User: The target is a Cro/Cl family transcriptional regulator from Gammaproteobacteria: MSPIEVAVKAVGSQAALARELGVSAPFVSQMVSGVKNVPPGLCRAIEALTGGEVTAEQLRPDVFERVATESAA

The starting binder is a nanobody: QVQLQESGGGLVQAGGSLRLSCAASGSLSNIINSGWYRQAPGKEREFVAAIFRDGDTDYADSVKGRFTISRDNAKNTVYLQMNSLKPEDTAVYYCAVLKLSSSIKRYWGQGTQVTVSS

Folding the sequences together gives this model.
């Protein structure tokens, strides 16, 4: 199960996640199918919505490091 | 606290154009996205468009190709350019900002009326 699919399950549905993120339902569907990458700016919001079950690093490892270097600066 | 002030609504004939503005003030750090919603009488509020920090955009299918969301970061202002307007676009349009602090919080403007006559 991909990190975005875990986030959908944690929130309850694709429609619920779309409402929480302020995006269209197709936007979420495209992220789940892999057609669209999760925008870096949504990753921390998704992490917050899942209570940390899904992390920004899991959603976009190409953008986020495991160590929170930028927040420590 | 984020304060949002919408402007640019009005009456326009079908096929016409309007440009909505949403000026943001207050604590503007950690904004996830900015966007527009609309609510017609007797209907649920619906998503129209969003713009993300990285500049990526998202549109409802009903407005795609006719509406354009944009942002001027120097003015802390988000715009919705509405072209080829139809009577079914008639609604109160709300600006919204989604902000992440300890939790996700959404801030709303008071709304601006758009009326498209046939």
């Amino acid at each position: 199960m991909s990190p975005i699919e875990v986030a959908v399950k944690a929130v309850g549905s694709q429609a619920a996640l779309a409402r929480e993120l302020g995006v269209s339902a197709p936007f979420v569907s495209q992220m789940v199918s892999g057609v669209k990458n999760v925008p870096p700016g949504l990753c921390r919001a998704i992490e917050a919505l899942t209570g940390g079950e899904v992390t920004a690093e899991q959603l976009r490892p190409d953008v986020f490091e495991r160590v929170a270097t930028e927040s420590a600066a | 606290q984020v304060q949002l002030q919408e402007s640019g609504g009005g009456l326009v004939q079908a096929g016409g154009s309007l440009r909505l503005s949403c000026a943001a003030s207050g604590s503007l750090s950690n904004i996830i996205n900015s966007g527009w919603y609309r609510q017609a009488p007797g209907k649920e509020r619906e998503f129209v468009a969003a713009i993300f920090r990285d500049g990526d955009t998202d549109y409802a299918d009903s407005v795609k190709g006719r509406f354009t969301i944009s942002r001027d970061n120097a003015k802390n202002t988000v715009y919705l350019q509405m072209n080829s307007l139809k009577p079914e676009d008639t609604a109160v349009y709300y600006c919204a900002v989604l902000k992440l602090s300890s939790s996700i919080k959404r801030y709303w403007g008071q709304g601006t009326q758009v009326t498209v006559s046939s």

Where do they meet?

Model: The site spans target helices and loops. Binder Phe47 lies against target Gly22, Val23 and Ser24, and binder Phe52 against Val23, Phe27 and Leu42. In CDR3, Leu98 meets target Leu21, Leu100 meets Arg44, and Ile104 meets Ala45 and Leu49. Binder Asn33, Asp58 and Arg106 hydrogen-bond to the target backbone. Numbering is sequential along each chain, not by an antibody scheme.

All structures and outcomes here are computed, so experiments might show something different.

User: Verdict on glutamine in place of Ile32?

Model: Detrimental, by prediction. Ile32 in CDR1 rests against target Ala45, whereas glutamine only grazes Gly41 and Ala45. A polar amide probably suits this small nonpolar surface less well, even though binder Phe52 gains contact with target Pro39. The starting design remains the incumbent, the best so far.

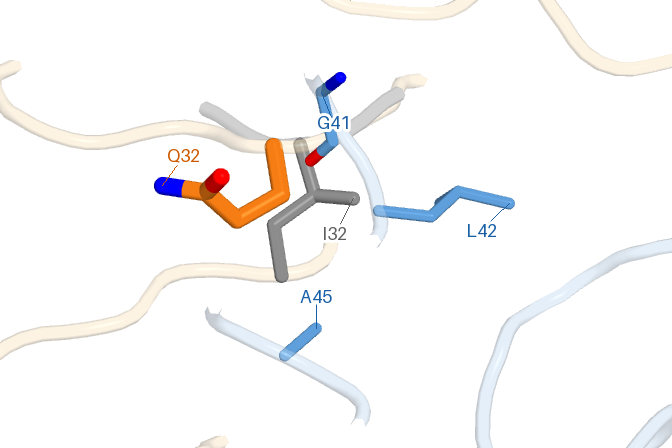
Glutamine in place of Ile32, with the old side chain gray, the new one orange, and target Gly41, Leu42 and Ala45 blue. Each close-up shows one of several predicted models, with close polar atoms joined by dashes; the text counts only contacts that most of the models share.

User: Do serine in place of Asp54 and glutamate in place of Asp56 compromise recognition of the target?

Model: No, predicted recognition improves. Both CDR2 aspartates only skim the target around Pro39. Ser54 makes no lasting contact, but Glu56 lies against target Phe27 and forms a salt bridge with Lys36. Its extra methylene plausibly brings the charge within reach, though neither edit is tested alone. Both carry forward.

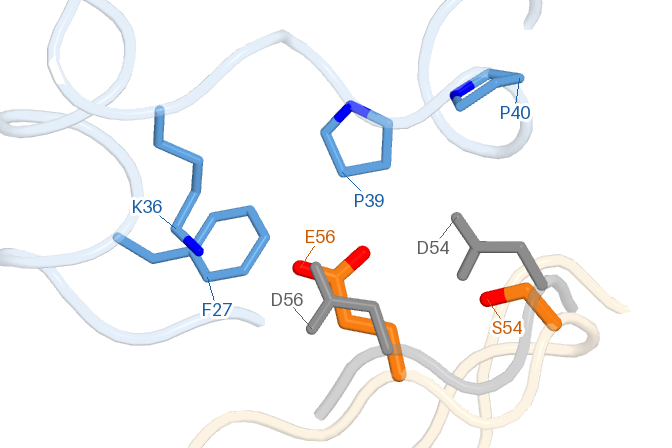
Serine in place of Asp54 and glutamate in place of Asp56, with target Phe27, Lys36, Pro39 and Pro40.

User: How would binding shift with phenylalanine in place of Asn33 and serine in place of Tyr59?

Model: It is predicted to weaken sharply, so the incumbent stays. Asn33 hydrogen-bonds to the backbone of target Leu21, and Tyr59 brushes target Ser24. A phenyl ring cannot make that bond and may crowd the spot, but the candidate has no reliable bound structure to show which edit matters.

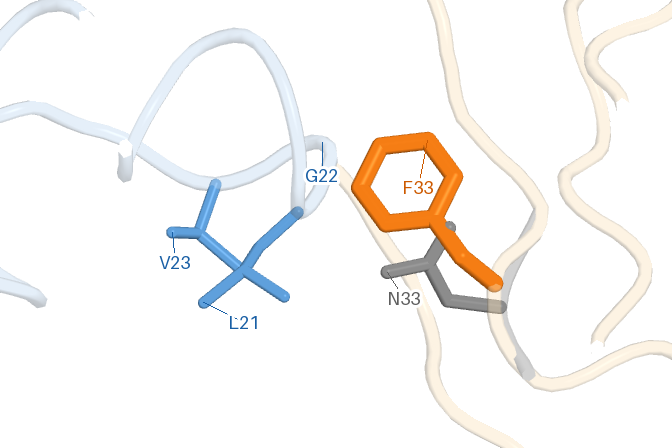
Phenylalanine in place of Asn33, overlaid on the incumbent's pose beside target Leu21, Gly22 and Val23.

User: What are asparagine in place of Phe52 and arginine in place of Tyr59 likely to do to binding?

Model: Diminish it greatly, the predictions say, and neither is kept. How this candidate would sit is uncertain. Asparagine presumably gives up Phe52's hydrophobic cover of target Val23, Phe27 and Leu42, although a new charge near target Ser24 could also contribute.

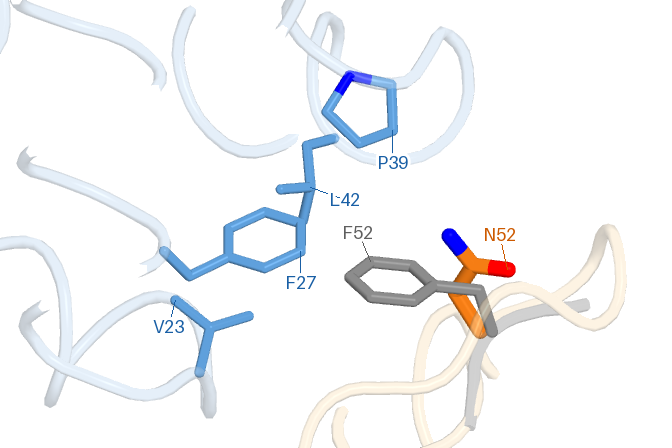
Asparagine in place of Phe52, superimposed on the incumbent's pose with target Val23, Phe27, Pro39 and Leu42.

User: Assuming a candidate with leucine in place of Phe52 were built, would it beat the incumbent?

Model: Most likely yes, as modelled. Leucine keeps the contact with target Leu42 and trades Val23 and Phe27 for Pro39. A smaller, branched hydrophobic side chain seems to fit here more comfortably than the ring. Leu52 joins the incumbent.

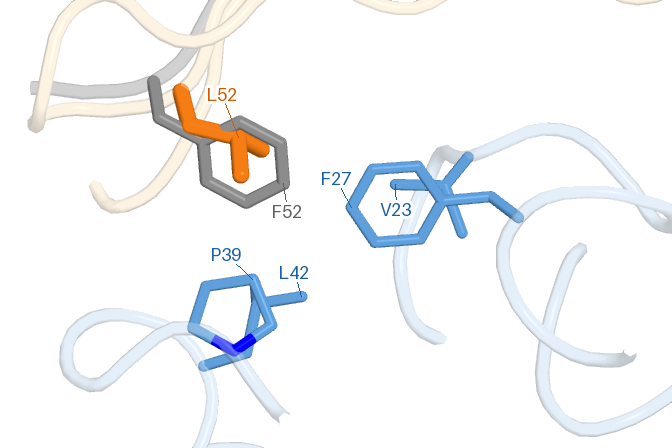
Leucine in place of Phe52, with target Val23, Phe27, Pro39 and Leu42.

User: Would arginine in place of Leu100 and glutamate in place of Arg106 hurt how this binder sticks?

Model: Yes, they're predicted to hurt badly, and both are dropped. In the incumbent, Leu100 leans on target Arg44 and Ala45, while Arg106 hydrogen-bonds to the backbone of target Arg19 and Glu20. No dependable complex emerges, but Arg100 could repel Arg44, and glutamate cannot donate hydrogen bonds to backbone carbonyls.

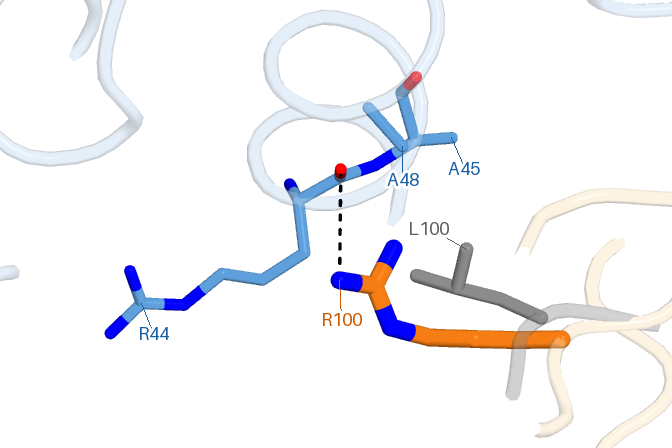
Arginine in place of Leu100, with target Arg44, Ala45 and Ala48.

User: Verdict on aspartate in place of both Ala50 and Arg106?

Model: Strongly detrimental in the predictions, so the incumbent stands. Ala50 lightly touches target Gly22, where a carboxylate may be costly to bury. Asp106 would give up arginine's backbone bonds and bring negative charge toward target Glu20. With the candidate's placement unresolved, either explanation is possible.

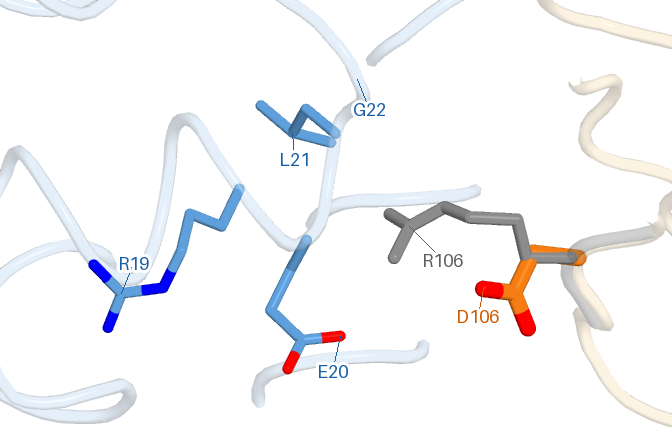
Aspartate in place of Arg106, laid over the incumbent's pose with target Arg19, Glu20, Leu21 and Gly22.

User: Do glutamine in place of Glu56 and glutamate in place of Arg106 compromise recognition?

Model: Yes, predicted recognition is severely compromised, and neither carries forward. There is no trustworthy bound arrangement, but neutral glutamine cannot keep the salt bridge to target Lys36. Every candidate with an acid at binder position 106 fares badly, which suggests the arginine matters, though each includes another edit.

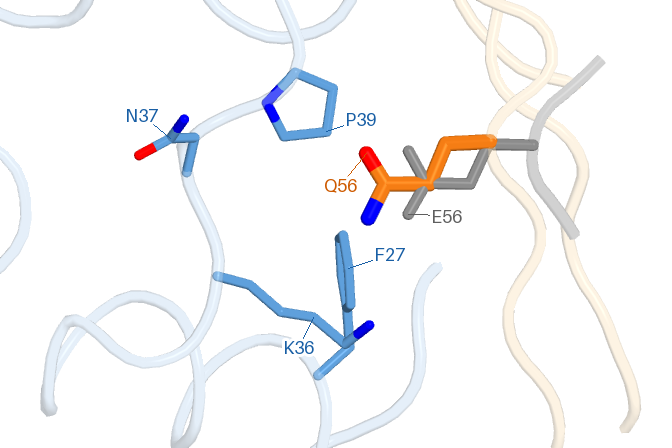
Glutamine in place of Glu56, with target Phe27, Lys36, Asn37 and Pro39.

User: How would binding shift if the binder took on tyrosine in place of Leu52?

Model: It is expected to weaken greatly, so leucine stays. Leu52 nestles against target Pro39 and Leu42, while the tyrosine candidate cannot be placed with confidence. Since phenylalanine can occupy this position, ring size is probably only part of the problem: the hydroxyl may clash or be buried without a partner.

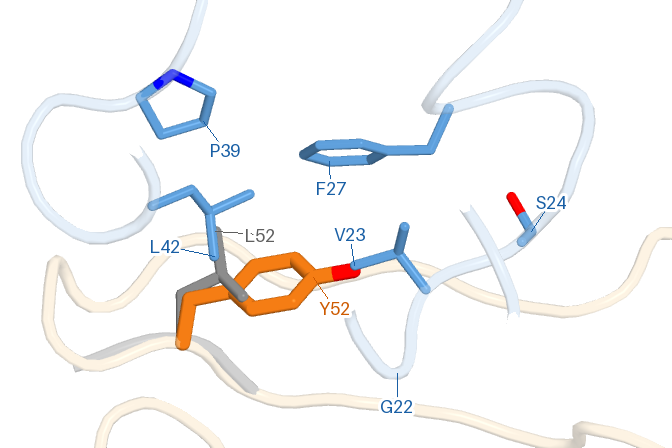
Tyrosine in place of Leu52, overlaid on the incumbent's pose near target Val23, Phe27, Pro39 and Leu42.

User: What are phenylalanine in place of Asp58 and tyrosine in place of Leu98 likely to do?

Model: Likely diminish binding a great deal, by prediction, leaving the incumbent unchanged. Asp58 hydrogen-bonds to both the backbone and side chain of target Ser24 and lies against Phe27, while Leu98 contacts target Leu21. Phenylalanine cannot supply those bonds and tyrosine may be too bulky, though the candidate's geometry is uncertain.

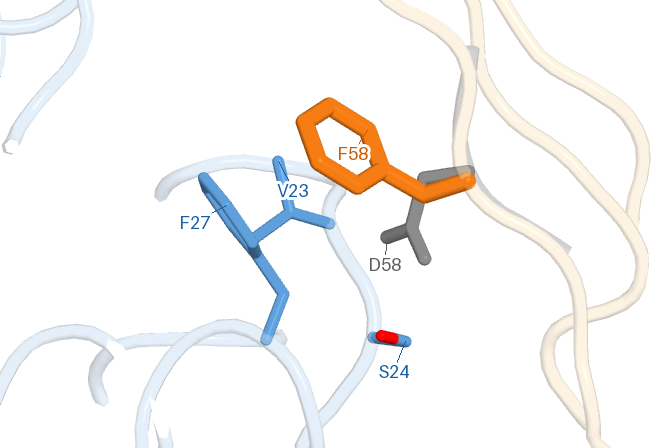
Phenylalanine in place of Asp58, with target Val23, Ser24 and Phe27.

User: If built, would a candidate with histidine in place of Ile32 and methionine in place of Leu52 beat the incumbent?

Model: Probably not; it is predicted to fall far short and is set aside. His32 rests on target Ala45, which Ile32 only grazes in the incumbent. Met52 keeps target Pro39 and Leu42 and adds Val23 and Phe27, while binder Leu100 loses Ala45. These contacts don't explain so large a drop.

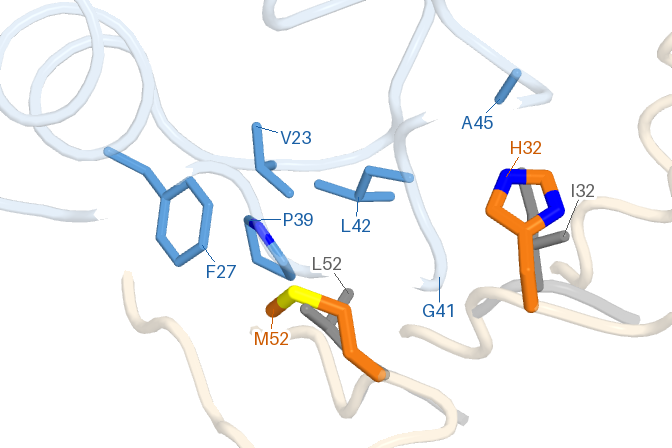
Histidine in place of Ile32 and methionine in place of Leu52, with target Val23, Phe27, Pro39, Leu42 and Ala45.

User: Would leucine in place of Asn33 and aspartate in place of Glu56 hurt binding?

Model: No, the predictions show no real effect. Leu33 swaps the hydrogen bond to target Leu21 for light contact with Leu21, Gly22, Val23 and Leu42. Binder framework residue Tyr37 now meets target Gly22 and hydrogen-bonds to its backbone. The shorter Asp56, however, loses target Phe27 and Lys36. A gain and a loss may be cancelling, and the incumbent stays.

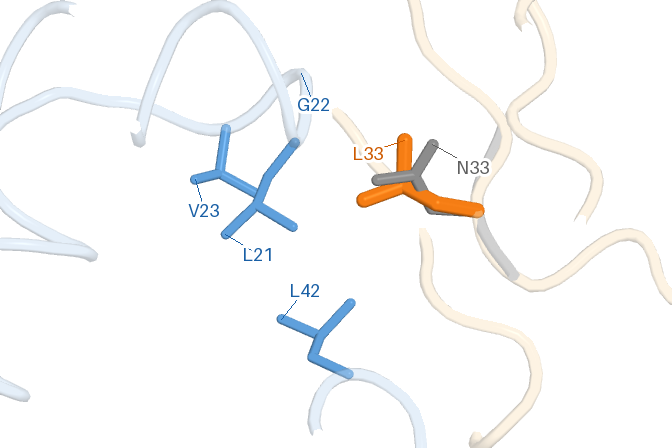
Leucine in place of Asn33, with target Leu21, Gly22, Val23 and Leu42.

User: Verdict on tyrosine in place of Asp58 and glutamate in place of Leu100?

Model: Very detrimental, as computed, and neither is retained. The candidate has no well-defined position on the target. Tyrosine probably disrupts the compact hydrogen bonding to target Ser24. Glutamate might in principle pair with target Arg44, but it also replaces a nonpolar contact, so either edit could be responsible.

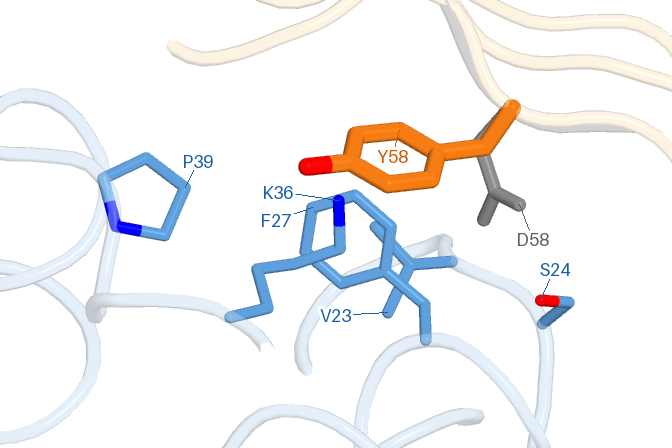
Tyrosine in place of Asp58, superimposed on the incumbent's pose near target Ser24, Phe27 and Lys36.

User: Does tryptophan in place of Tyr59 compromise recognition?

Model: Yes, predicted recognition is compromised, so tyrosine stays. Both side chains merely brush target Ser24, and the contacts offer no explanation for the difference.

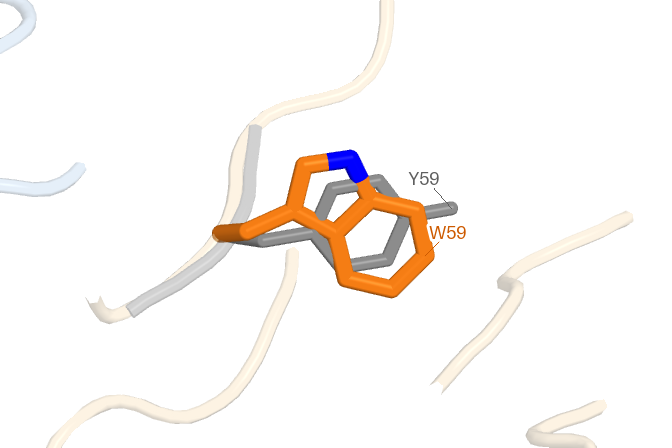
Tryptophan in place of Tyr59, with no target residue near enough to be drawn.

User: How would binding shift with leucine in place of both Asn33 and Ile104?

Model: It is predicted to strengthen, and both edits join the incumbent. Leu33 again exchanges a hydrogen bond for light contacts around target Leu21, and binder Tyr37 again engages target Gly22. Leu104 covers target Ala45 and Leu49 as isoleucine does, while binder Leu100 loses Ala45. The Leu33 arrangement may pay off when Glu56 is retained, but Leu104's shape could also contribute.

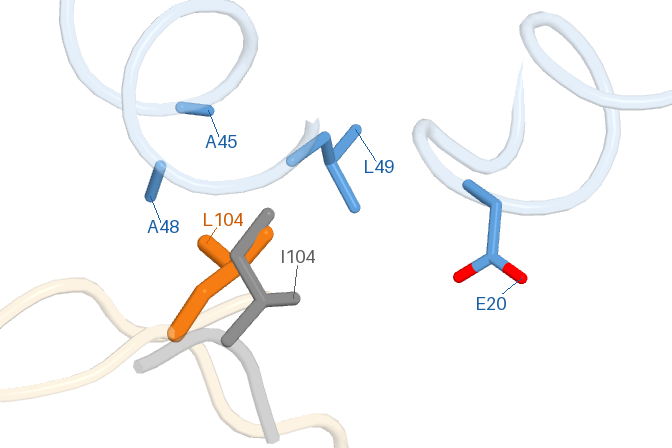
Leucine in place of Ile104, with target Glu20, Ala45, Ala48 and Leu49.

User: What are arginine in place of Leu33 and leucine in place of Asp58 likely to do?

Model: Diminish predicted binding sharply, so both are discarded. No convincing complex results. Arginine would bring a long, charged side chain to the target's nonpolar patch around Leu21 and Val23, and leucine cannot keep aspartate's bonds to target Ser24. Both are plausible causes.

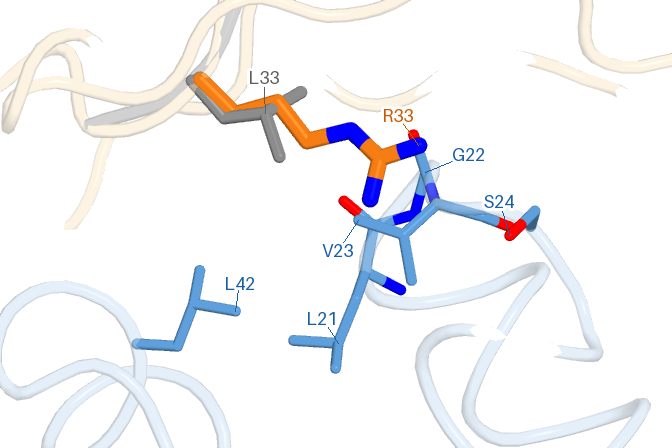
Arginine in place of Leu33, laid over the incumbent's pose near target Leu21, Gly22, Val23 and Leu42.

User: Which design comes out best overall?

Model: The incumbent with Leu33, Leu52, Ser54, Glu56 and Leu104. It is predicted to bind far better than the start, and its interface is modelled with confidence.

Its sequence is: QVQLQESGGGLVQAGGSLRLSCAASGSLSNIILSGWYRQAPGKEREFVAAILRSGETDYADSVKGRFTISRDNAKNTVYLQMNSLKPEDTAVYYCAVLKLSSSLKRYWGQGTQVTVSS

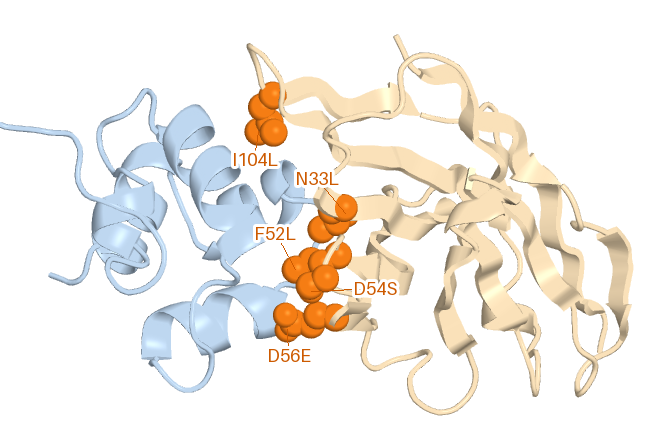
The whole final complex, with the target pale blue, the binder pale orange, and side chains that differ from the start as orange spheres.

User: What does this target want from a binder?

Model: The predictions favor hydrophobic contact combined with well-placed polar groups. Binder position 52 does best with leucine against target Pro39 and Leu42, the clearest preference because single edits isolate it. Binder leucines 98, 100 and 104 cover target Leu21, Arg44, Ala45 and Leu49. Framework Phe47 and Tyr37 meet the target loop at Gly22, with Tyr37's contact appearing alongside leucine at 33.

The favored polar residues are glutamate at 56, long enough to reach target Lys36; aspartate at 58, bonding to target Ser24; and arginine at 106, bonding to the target backbone from Arg19 to Leu21. These preferences are inferred from paired edits.

The predictions argue against glutamine at 32, tyrosine at 52 and tryptophan at 59. Less certainly, because other edits accompany them, they also disfavor acids at 106, bulky hydrophobic residues at 58, charges at 100, and phenylalanine or arginine at 33.